A glycine set in a helix is the most distinctive residue of this site on the anti-sigma B factor antagonist from Rhodospirillaceae. Having no side chain, it leaves an open spot among larger nonpolar neighbors. The binder is a 64-residue minibinder that presents two helices to this surface.

Target sequence: MILKQQDNTAVVHLSGALTHTAFGRFNDVLDHMRATGAQSYVLDLAEVPFIDSSGIGMLLMSQEVAEQRECSLTLRCVEPAVWSILEQAHVTELFVLEDGRTSEAA

Starting binder sequence: NNDEFYERFKQISVKYDRKVLDVIDEAKKKGSEEAEEEAEKQLEQIAKEFKKEIREFLKEMQNQ

Modelled complex:
């Protein structure tokens, strides 16, 4: 996981499978969100080929922290296979996508 | 401690996975369009419960 901040936007580049093994490193992202006060967070999933229910849970935690800090959170470059998993889990409505992959944004 | 939170997080995920699989398996056994529609509603409710459990877990973790 690589975090890069420019102006008021922080981009978090995630890599590898988002499963429970990423839990500790993902908490570092949550701590950054609570501490730094960036106004926009982007989770970049271009290098994430797979997500499971634990990965979904981690994304949900980031959304909750963003709400607590009143900052925006968007998902970027969600691979089609990962997007399909999110759709089947009925959680796509809970996330804002940058590239317009939700049916609502069309 | 961190090991305890890690294990609890895994248990929340496993519980969600089991609920989803049970709903899908039941719908497959029935095989009707009505069963598929009911399964869809159940999956939506399970997702809401999962979000709620994750929210509560986050609050517990933040209290350390």
């Amino acid at each position: 996981m690589i975090l890069k901040q420019q102006d008021n936007t922080a981009v978090v580049h995630l890599s590898g499978a988002l499963t429970h093994t990423a839990f500790g490193r993902f908490n570092d992202v949550l701590d950054h969100m609570r501490a730094t006060g960036a106004q926009s967070y982007v989770l970049d999933l271009a290098e994430v080929p797979f997500i499971d229910s634990s990965g979904i849970g981690m994304l949900l935690m980031s959304q909750e922290v963003a709400e607590q800090r009143e900052c925006s959170l968007t998902l970027r470059c969600v691979e089609p296979a990962v997007w399909s998993i999110l759709e089947q889990a009925h959680v796509t409505e809970l996330f804002v996508l940058e590239d317009g992959r939700t049916s609502e944004a069309a | 401690n961190n090991d305890e939170f890690y294990e609890r997080f895994k248990q929340i995920s496993v519980k969600y996975d089991r609920k989803v699989l049970d709903v899908i398996d039941e719908a497959k056994k029935k095989g009707s369009e009505e069963a598929e529609e009911e399964a869809e509603k159940q999956l939506e409710q399970i997702a809401k419960e999962f979000k709620k459990e994750i929210r509560e877990f986050l609050k517990e973790m933040q209290n350390q």

The glycine is target G57, with I56, L60, M61 and F23 nearby and S53, S54, H20 and H90 supplying polar groups. All structures and outcomes here are computed predictions, and no affinity is measured. Each design is compared with the parent, the best design up to that point.

## Design 1: position 17

The change is D to E at position 17, in the binder's first helix, where D17 hydrogen-bonds to target S53. By the model, the design is more likely to bind, and it becomes the parent. E17 only grazes target S53, while the backbone of binder S13 gains a hydrogen bond to that serine. The longer side chain may let the helix settle differently, but the contacts do not clearly explain the gain.

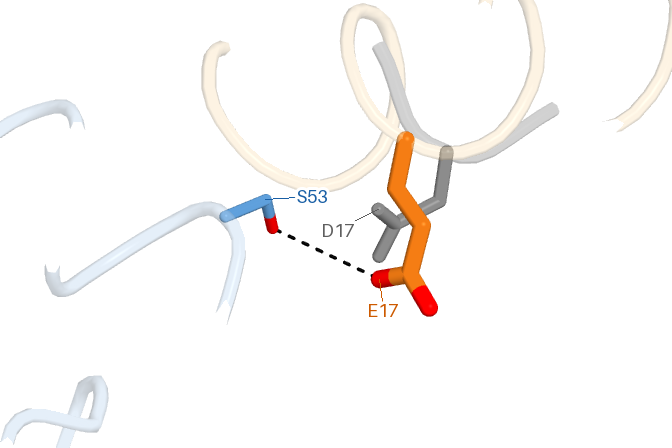
D to E at position 17 beside target S53, with the old side chain in gray, the new one in orange and target residues in blue. Here and below, any dashes link polar atoms that lie close in one sampled model; the description keeps to bonds found in a majority of the models.

## Design 2: position 54

I becomes M at position 54, in the second helix. I54 rests against target G57, L60 and M61. Predicted binding is far less likely, and the parent stays. The model cannot place this binder with confidence. Exchanging a rigid, branched side chain for a flexible one may be costly in this particular background.

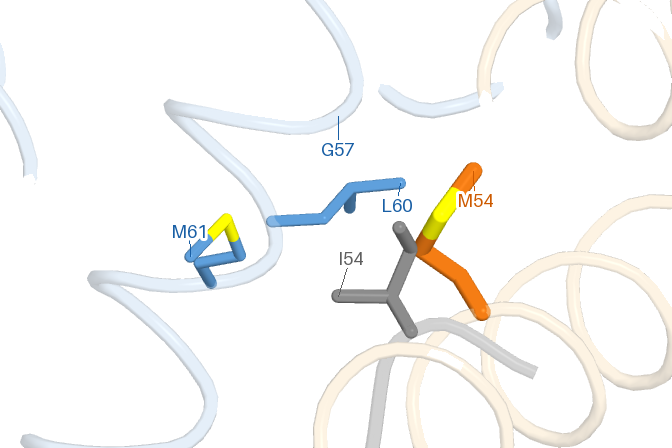
I to M at position 54, with target G57, L60 and M61.

## Design 3: positions 13, 17 and 50

The changes are S to N at position 13, E to N at 17 and F to Y at 50. S13 hydrogen-bonds to target S53 and S54, E17 grazes S53, and F50 covers I56, G57 and L60. The model rates binding much less likely, so the parent is kept. No reliable pose emerges. N13 could crowd the serines, or Y50 could bury a hydroxyl, but neither change is tested alone.

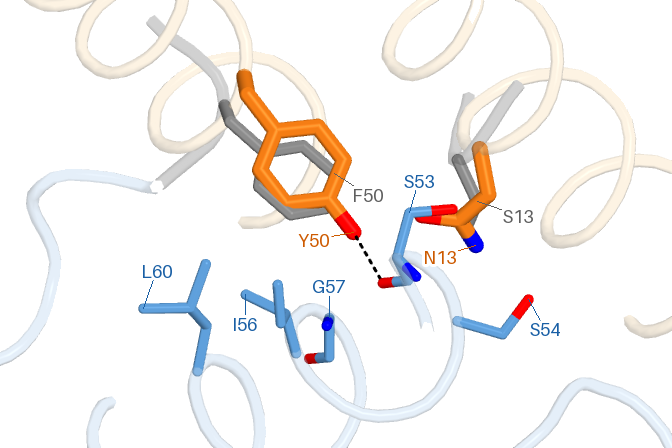
F to Y at position 50 and S to N at 13, with target S53, S54, I56, G57 and L60.

## Design 4: positions 24, 47 and 57

This design combines I to M at position 24, A to V at 47 and F to L at 57. I24 lightly touches target Q88, A47 skims H90, V91 and L94, and F57 contacts F23 and M61. It is less likely to bind, by the model, and is dropped. M24 still only brushes target Q88. V47 packs against target V91 and L94, but L57 loses target F23. Giving up that aromatic contact may outweigh the added packing.

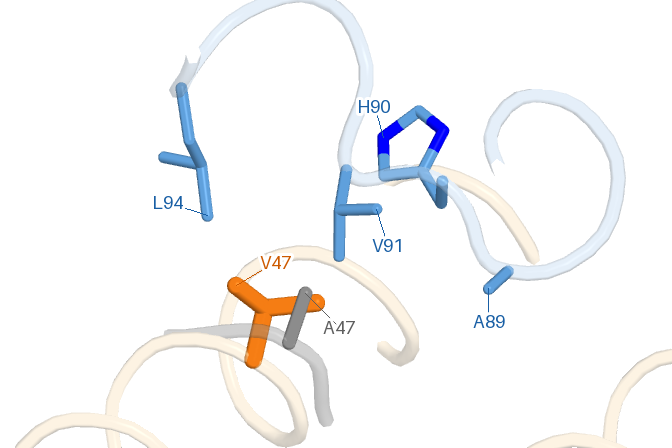
A to V at position 47, with target A89, H90, V91 and L94.

## Design 5: positions 16, 44 and 54

Here the changes are Y to H at position 16, E to S at 44 and I to M at 54. Y16 leans on target S53, E44 sits near the like-charged target E93, and I54 contacts target G57, L60 and M61. The model finds binding more likely, and this design becomes the parent, with E17 retained.

H16 adds a hydrogen bond to target S53, and S44 removes the acid facing target E93. M54 keeps target G57 and M61 but loses L60. Since M54 fares poorly alone, its effect appears to depend on context. The new hydrogen bond, relief of charge repulsion or both may account for the gain.

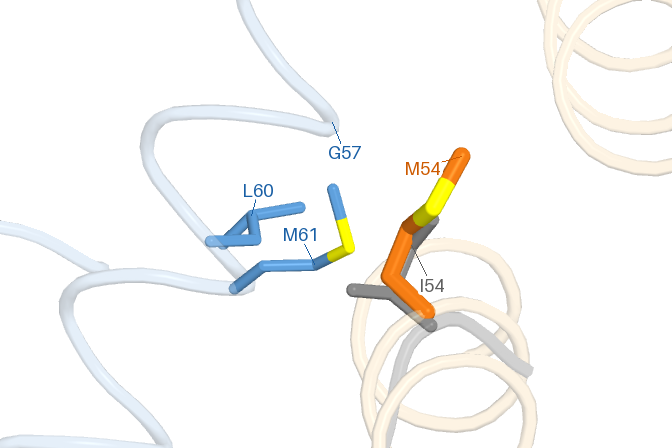
I to M at position 54, with target G57, L60 and M61.

## Design 6: positions 9, 47 and 54

The binder takes F to E at position 9, A to L at 47 and M to S at 54. F9 lies against target F23, S54, M58 and M61, A47 skims A89, H90, V91 and L94, and M54 covers G57 and M61. Binding becomes far less likely in the model, and the parent stands. The pose is uncertain. A charge and a small polar group both seem ill suited to this nonpolar patch, and L47 may add crowding.

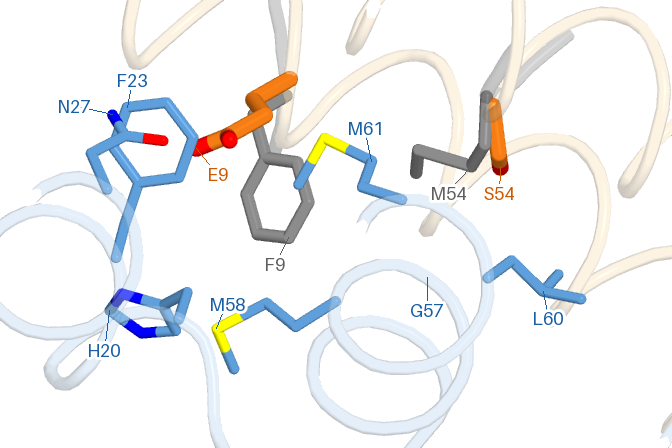
F to E at position 9 and M to S at 54, overlaid on the parent's pose, with target H20, F23, N27, G57, M58, L60 and M61.

## Design 7: position 9

The only change is F to V at position 9, replacing the ring that contacts target F23, S54, M58 and M61. This design is much less likely to bind, by the model, and is set aside. V9 touches target F23 and G57 but reaches neither methionine. Binder Y6 and S13 also lose their hydrogen bonds to target H20 and S54. The large ring probably both fills this space and positions the first helix.

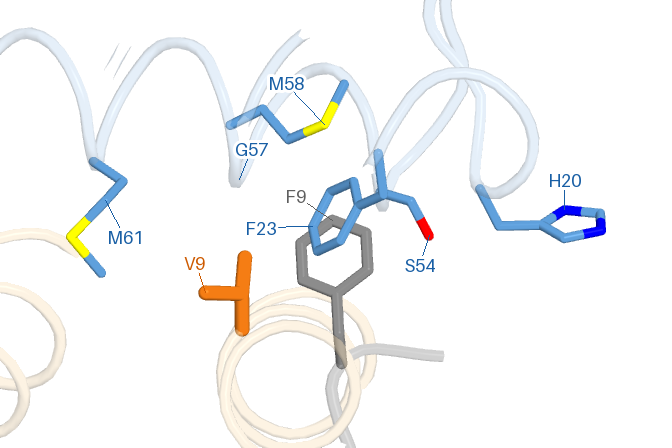
F to V at position 9, with target H20, F23, S54, G57, M58 and M61.

## Design 8: position 6

Y becomes F at position 6. Y6 hydrogen-bonds to target H20 and rests on H20 and F23. The predicted likelihood of binding is about the same, so the parent remains. F6 keeps the packing without the hydrogen bond, suggesting that the hydroxyl adds little.

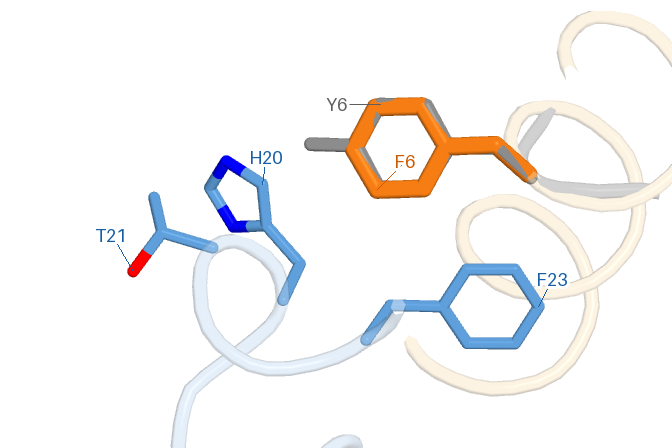
Y to F at position 6, with target H20, T21 and F23.

## Design 9: position 10

The change is K to L at position 10, where K10 lies against target H20. The model sees no clear difference in the chance of binding, and K10 is kept. L10 makes the same contact, which probably relies on the carbon chain rather than the charge.

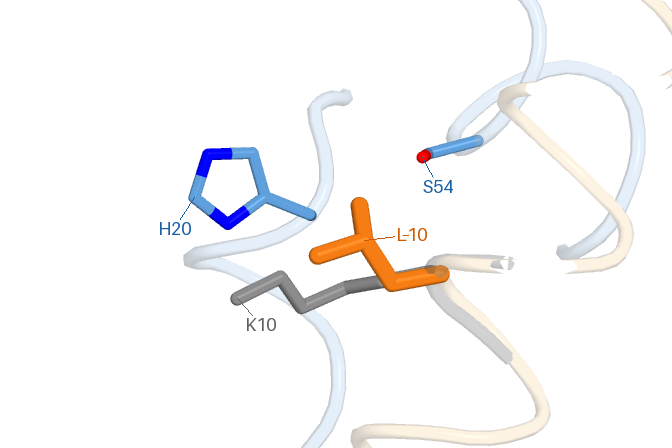
K to L at position 10, with target H20 and S54.

## Design 10: position 6

Y to L at position 6 replaces the ring that meets target H20 and F23. By the model, the design is about as likely to bind as the parent, which stays. L6 keeps target F23 but loses H20, and binder F5 now touches F23 too. An aromatic ring thus appears optional here.

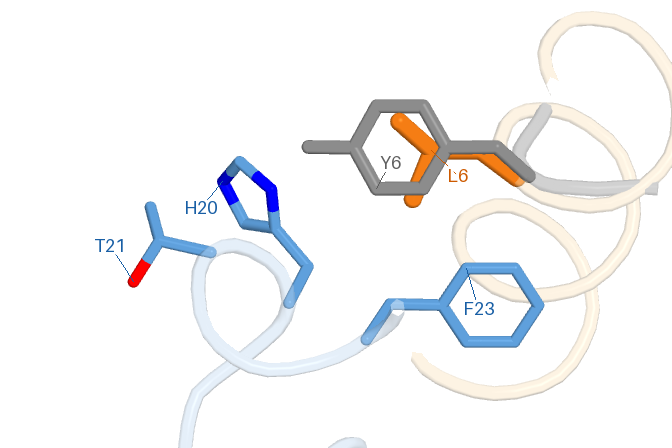
Y to L at position 6, with target H20, T21 and F23.

## Design 11: positions 50, 58 and 62

The changes are F to E at position 50, L to I at 58 and Q to M at 62. F50 covers target I56, G57 and L60, L58 contacts M61 and E64, and Q62 hydrogen-bonds to Q68. The modelled chance of binding falls sharply, and none is carried forward. There is no dependable pose. Burying an acid over the target's glycine is a plausible cause, though the other changes may contribute.

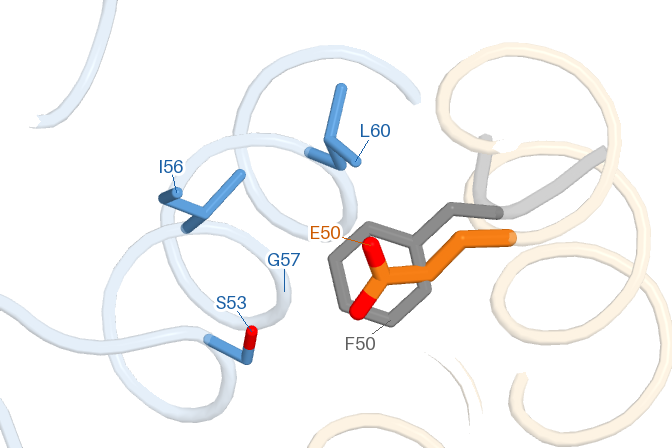
F to E at position 50, overlaid on the parent's pose, with target S53, I56, G57 and L60.

## Design 12: positions 9, 40 and 58

This design has F to Y at position 9, E to Y at 40 and L to T at 58. F9 contacts target F23, S54, M58 and M61, E40 hydrogen-bonds to H90, and L58 meets M61 and E64. The model makes it far less likely to bind, leaving the parent in place. Its placement is unresolved. Y9 and T58 both bring hydroxyls toward target M61, which may be unfavorable, but their effects cannot be separated from that of Y40.

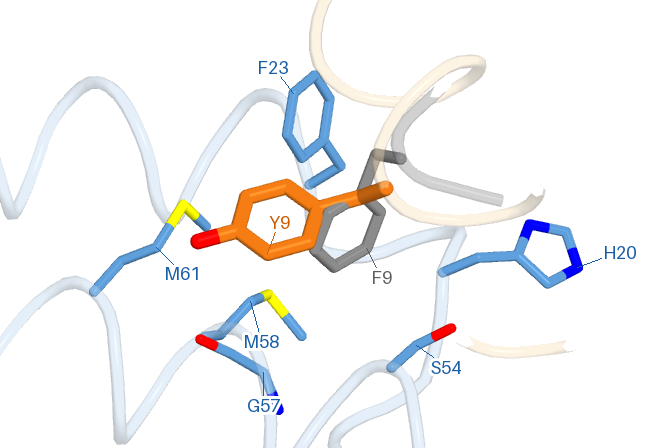
F to Y at position 9, overlaid on the parent's pose, with target H20, F23, S54, G57, M58 and M61.

## Design 13: position 40

E becomes K at position 40. E40 rests on target H90 and hydrogen-bonds to it. Predicted binding is neither clearly more nor less likely, and the parent is retained. K40 still lies against the histidine without the hydrogen bond, so neither that bond nor the sign of the charge seems decisive.

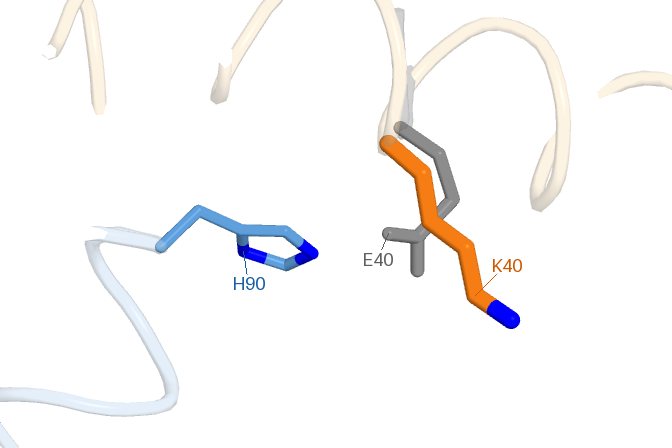
E to K at position 40, with target H90.

## Design 14: positions 10, 50 and 57

The changes are K to R at position 10, F to W at 50 and F to M at 57. K10 touches target H20, F50 covers I56, G57 and L60, and F57 meets F23 and M61. Binding is much less likely, by the model, and the design is discarded. R10 and M57 keep the old contacts, but W50 leaves target G57 and reaches S53. Binder H16 and S13 lose their hydrogen bonds to target S53 and S54. The bulkier ring may displace the first helix, although it is not tested alone.

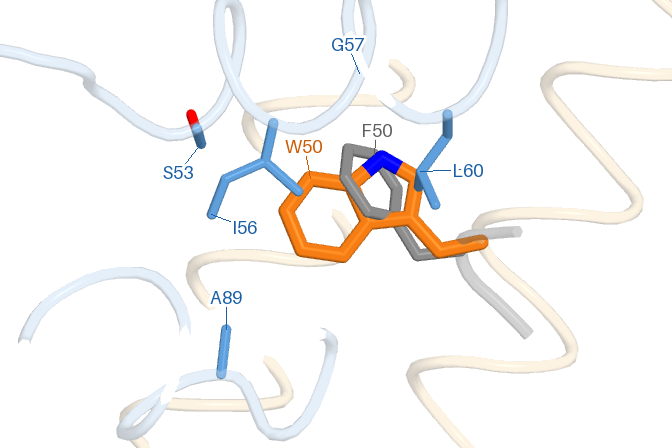
F to W at position 50, with target S53, I56, G57, L60 and A89.

## Design 15: positions 6, 54 and 62

The binder takes Y to I at position 6, M to P at 54 and Q to L at 62. Y6 contacts target H20 and F23, M54 covers G57 and M61, and Q62 hydrogen-bonds to Q68. The model judges binding far less likely, so the parent holds. No convincing pose is found. Proline tends to break helices, making P54 the leading suspect among the changes.

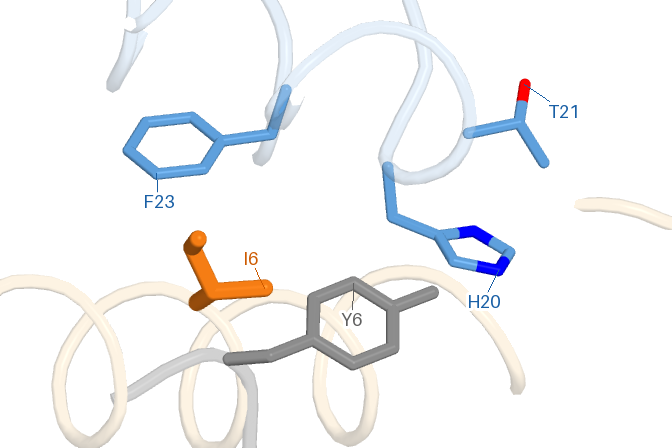
Y to I at position 6, with target H20, T21 and F23.

## Design 16: positions 6, 8 and 36

The changes are Y to H at position 6, R to E at 8 and E to N at 36. Y6 meets target H20 and F23, while R8 and E36 have no lasting target contact. The modelled chance of binding is essentially unchanged, and the parent stays. H6 hydrogen-bonds to target H20, including its backbone, and keeps F23. E8 and N36 also make no lasting contact, which probably explains why they are tolerated.

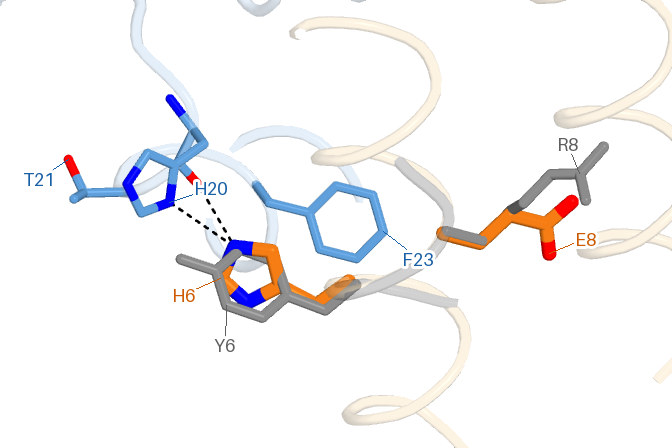
Y to H at position 6 and R to E at 8, with target H20, T21 and F23.

## The resulting binder

Design 5 is the best overall. It carries Y to H at position 16, D to E at 17, E to S at 44 and I to M at 54. By the model, it is far more likely to bind than the starting design, and its interface is confidently predicted. Both H16 and E17 hydrogen-bond to target S53 in this complex.

Final binder sequence: NNDEFYERFKQISVKHERKVLDVIDEAKKKGSEEAEEEAEKQLSQIAKEFKKEMREFLKEMQNQ

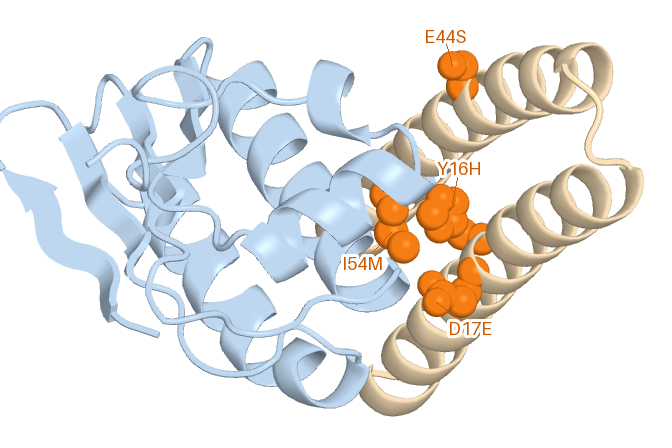
The final complex, with the target in pale blue, the binder in pale orange and side chains that differ from the start as orange spheres.

## What the predictions favor

The predictions favor a nonpolar center over target F23, I56, G57, M58, L60 and M61, formed by binder F9, F50, M54, F57 and L58. The evidence for phenylalanine is clearest at position 9, where valine alone is very costly. Its value at 50 and 57 is inferred from combined changes. Position 54 suits isoleucine or methionine, depending on the background.

Around this center, the favored binder offers hydrogen bonds to target S53 and S54 through S13, H16 and E17, and has neutral S44 near target E93. The edges are more permissive: position 6 accepts Y, F, L or H, position 10 accepts K or L, and position 40 accepts E or K.

The predictions argue against shrinking F9 and, less directly, against charged or polar groups in the center, a larger ring at position 50 and proline within the second helix.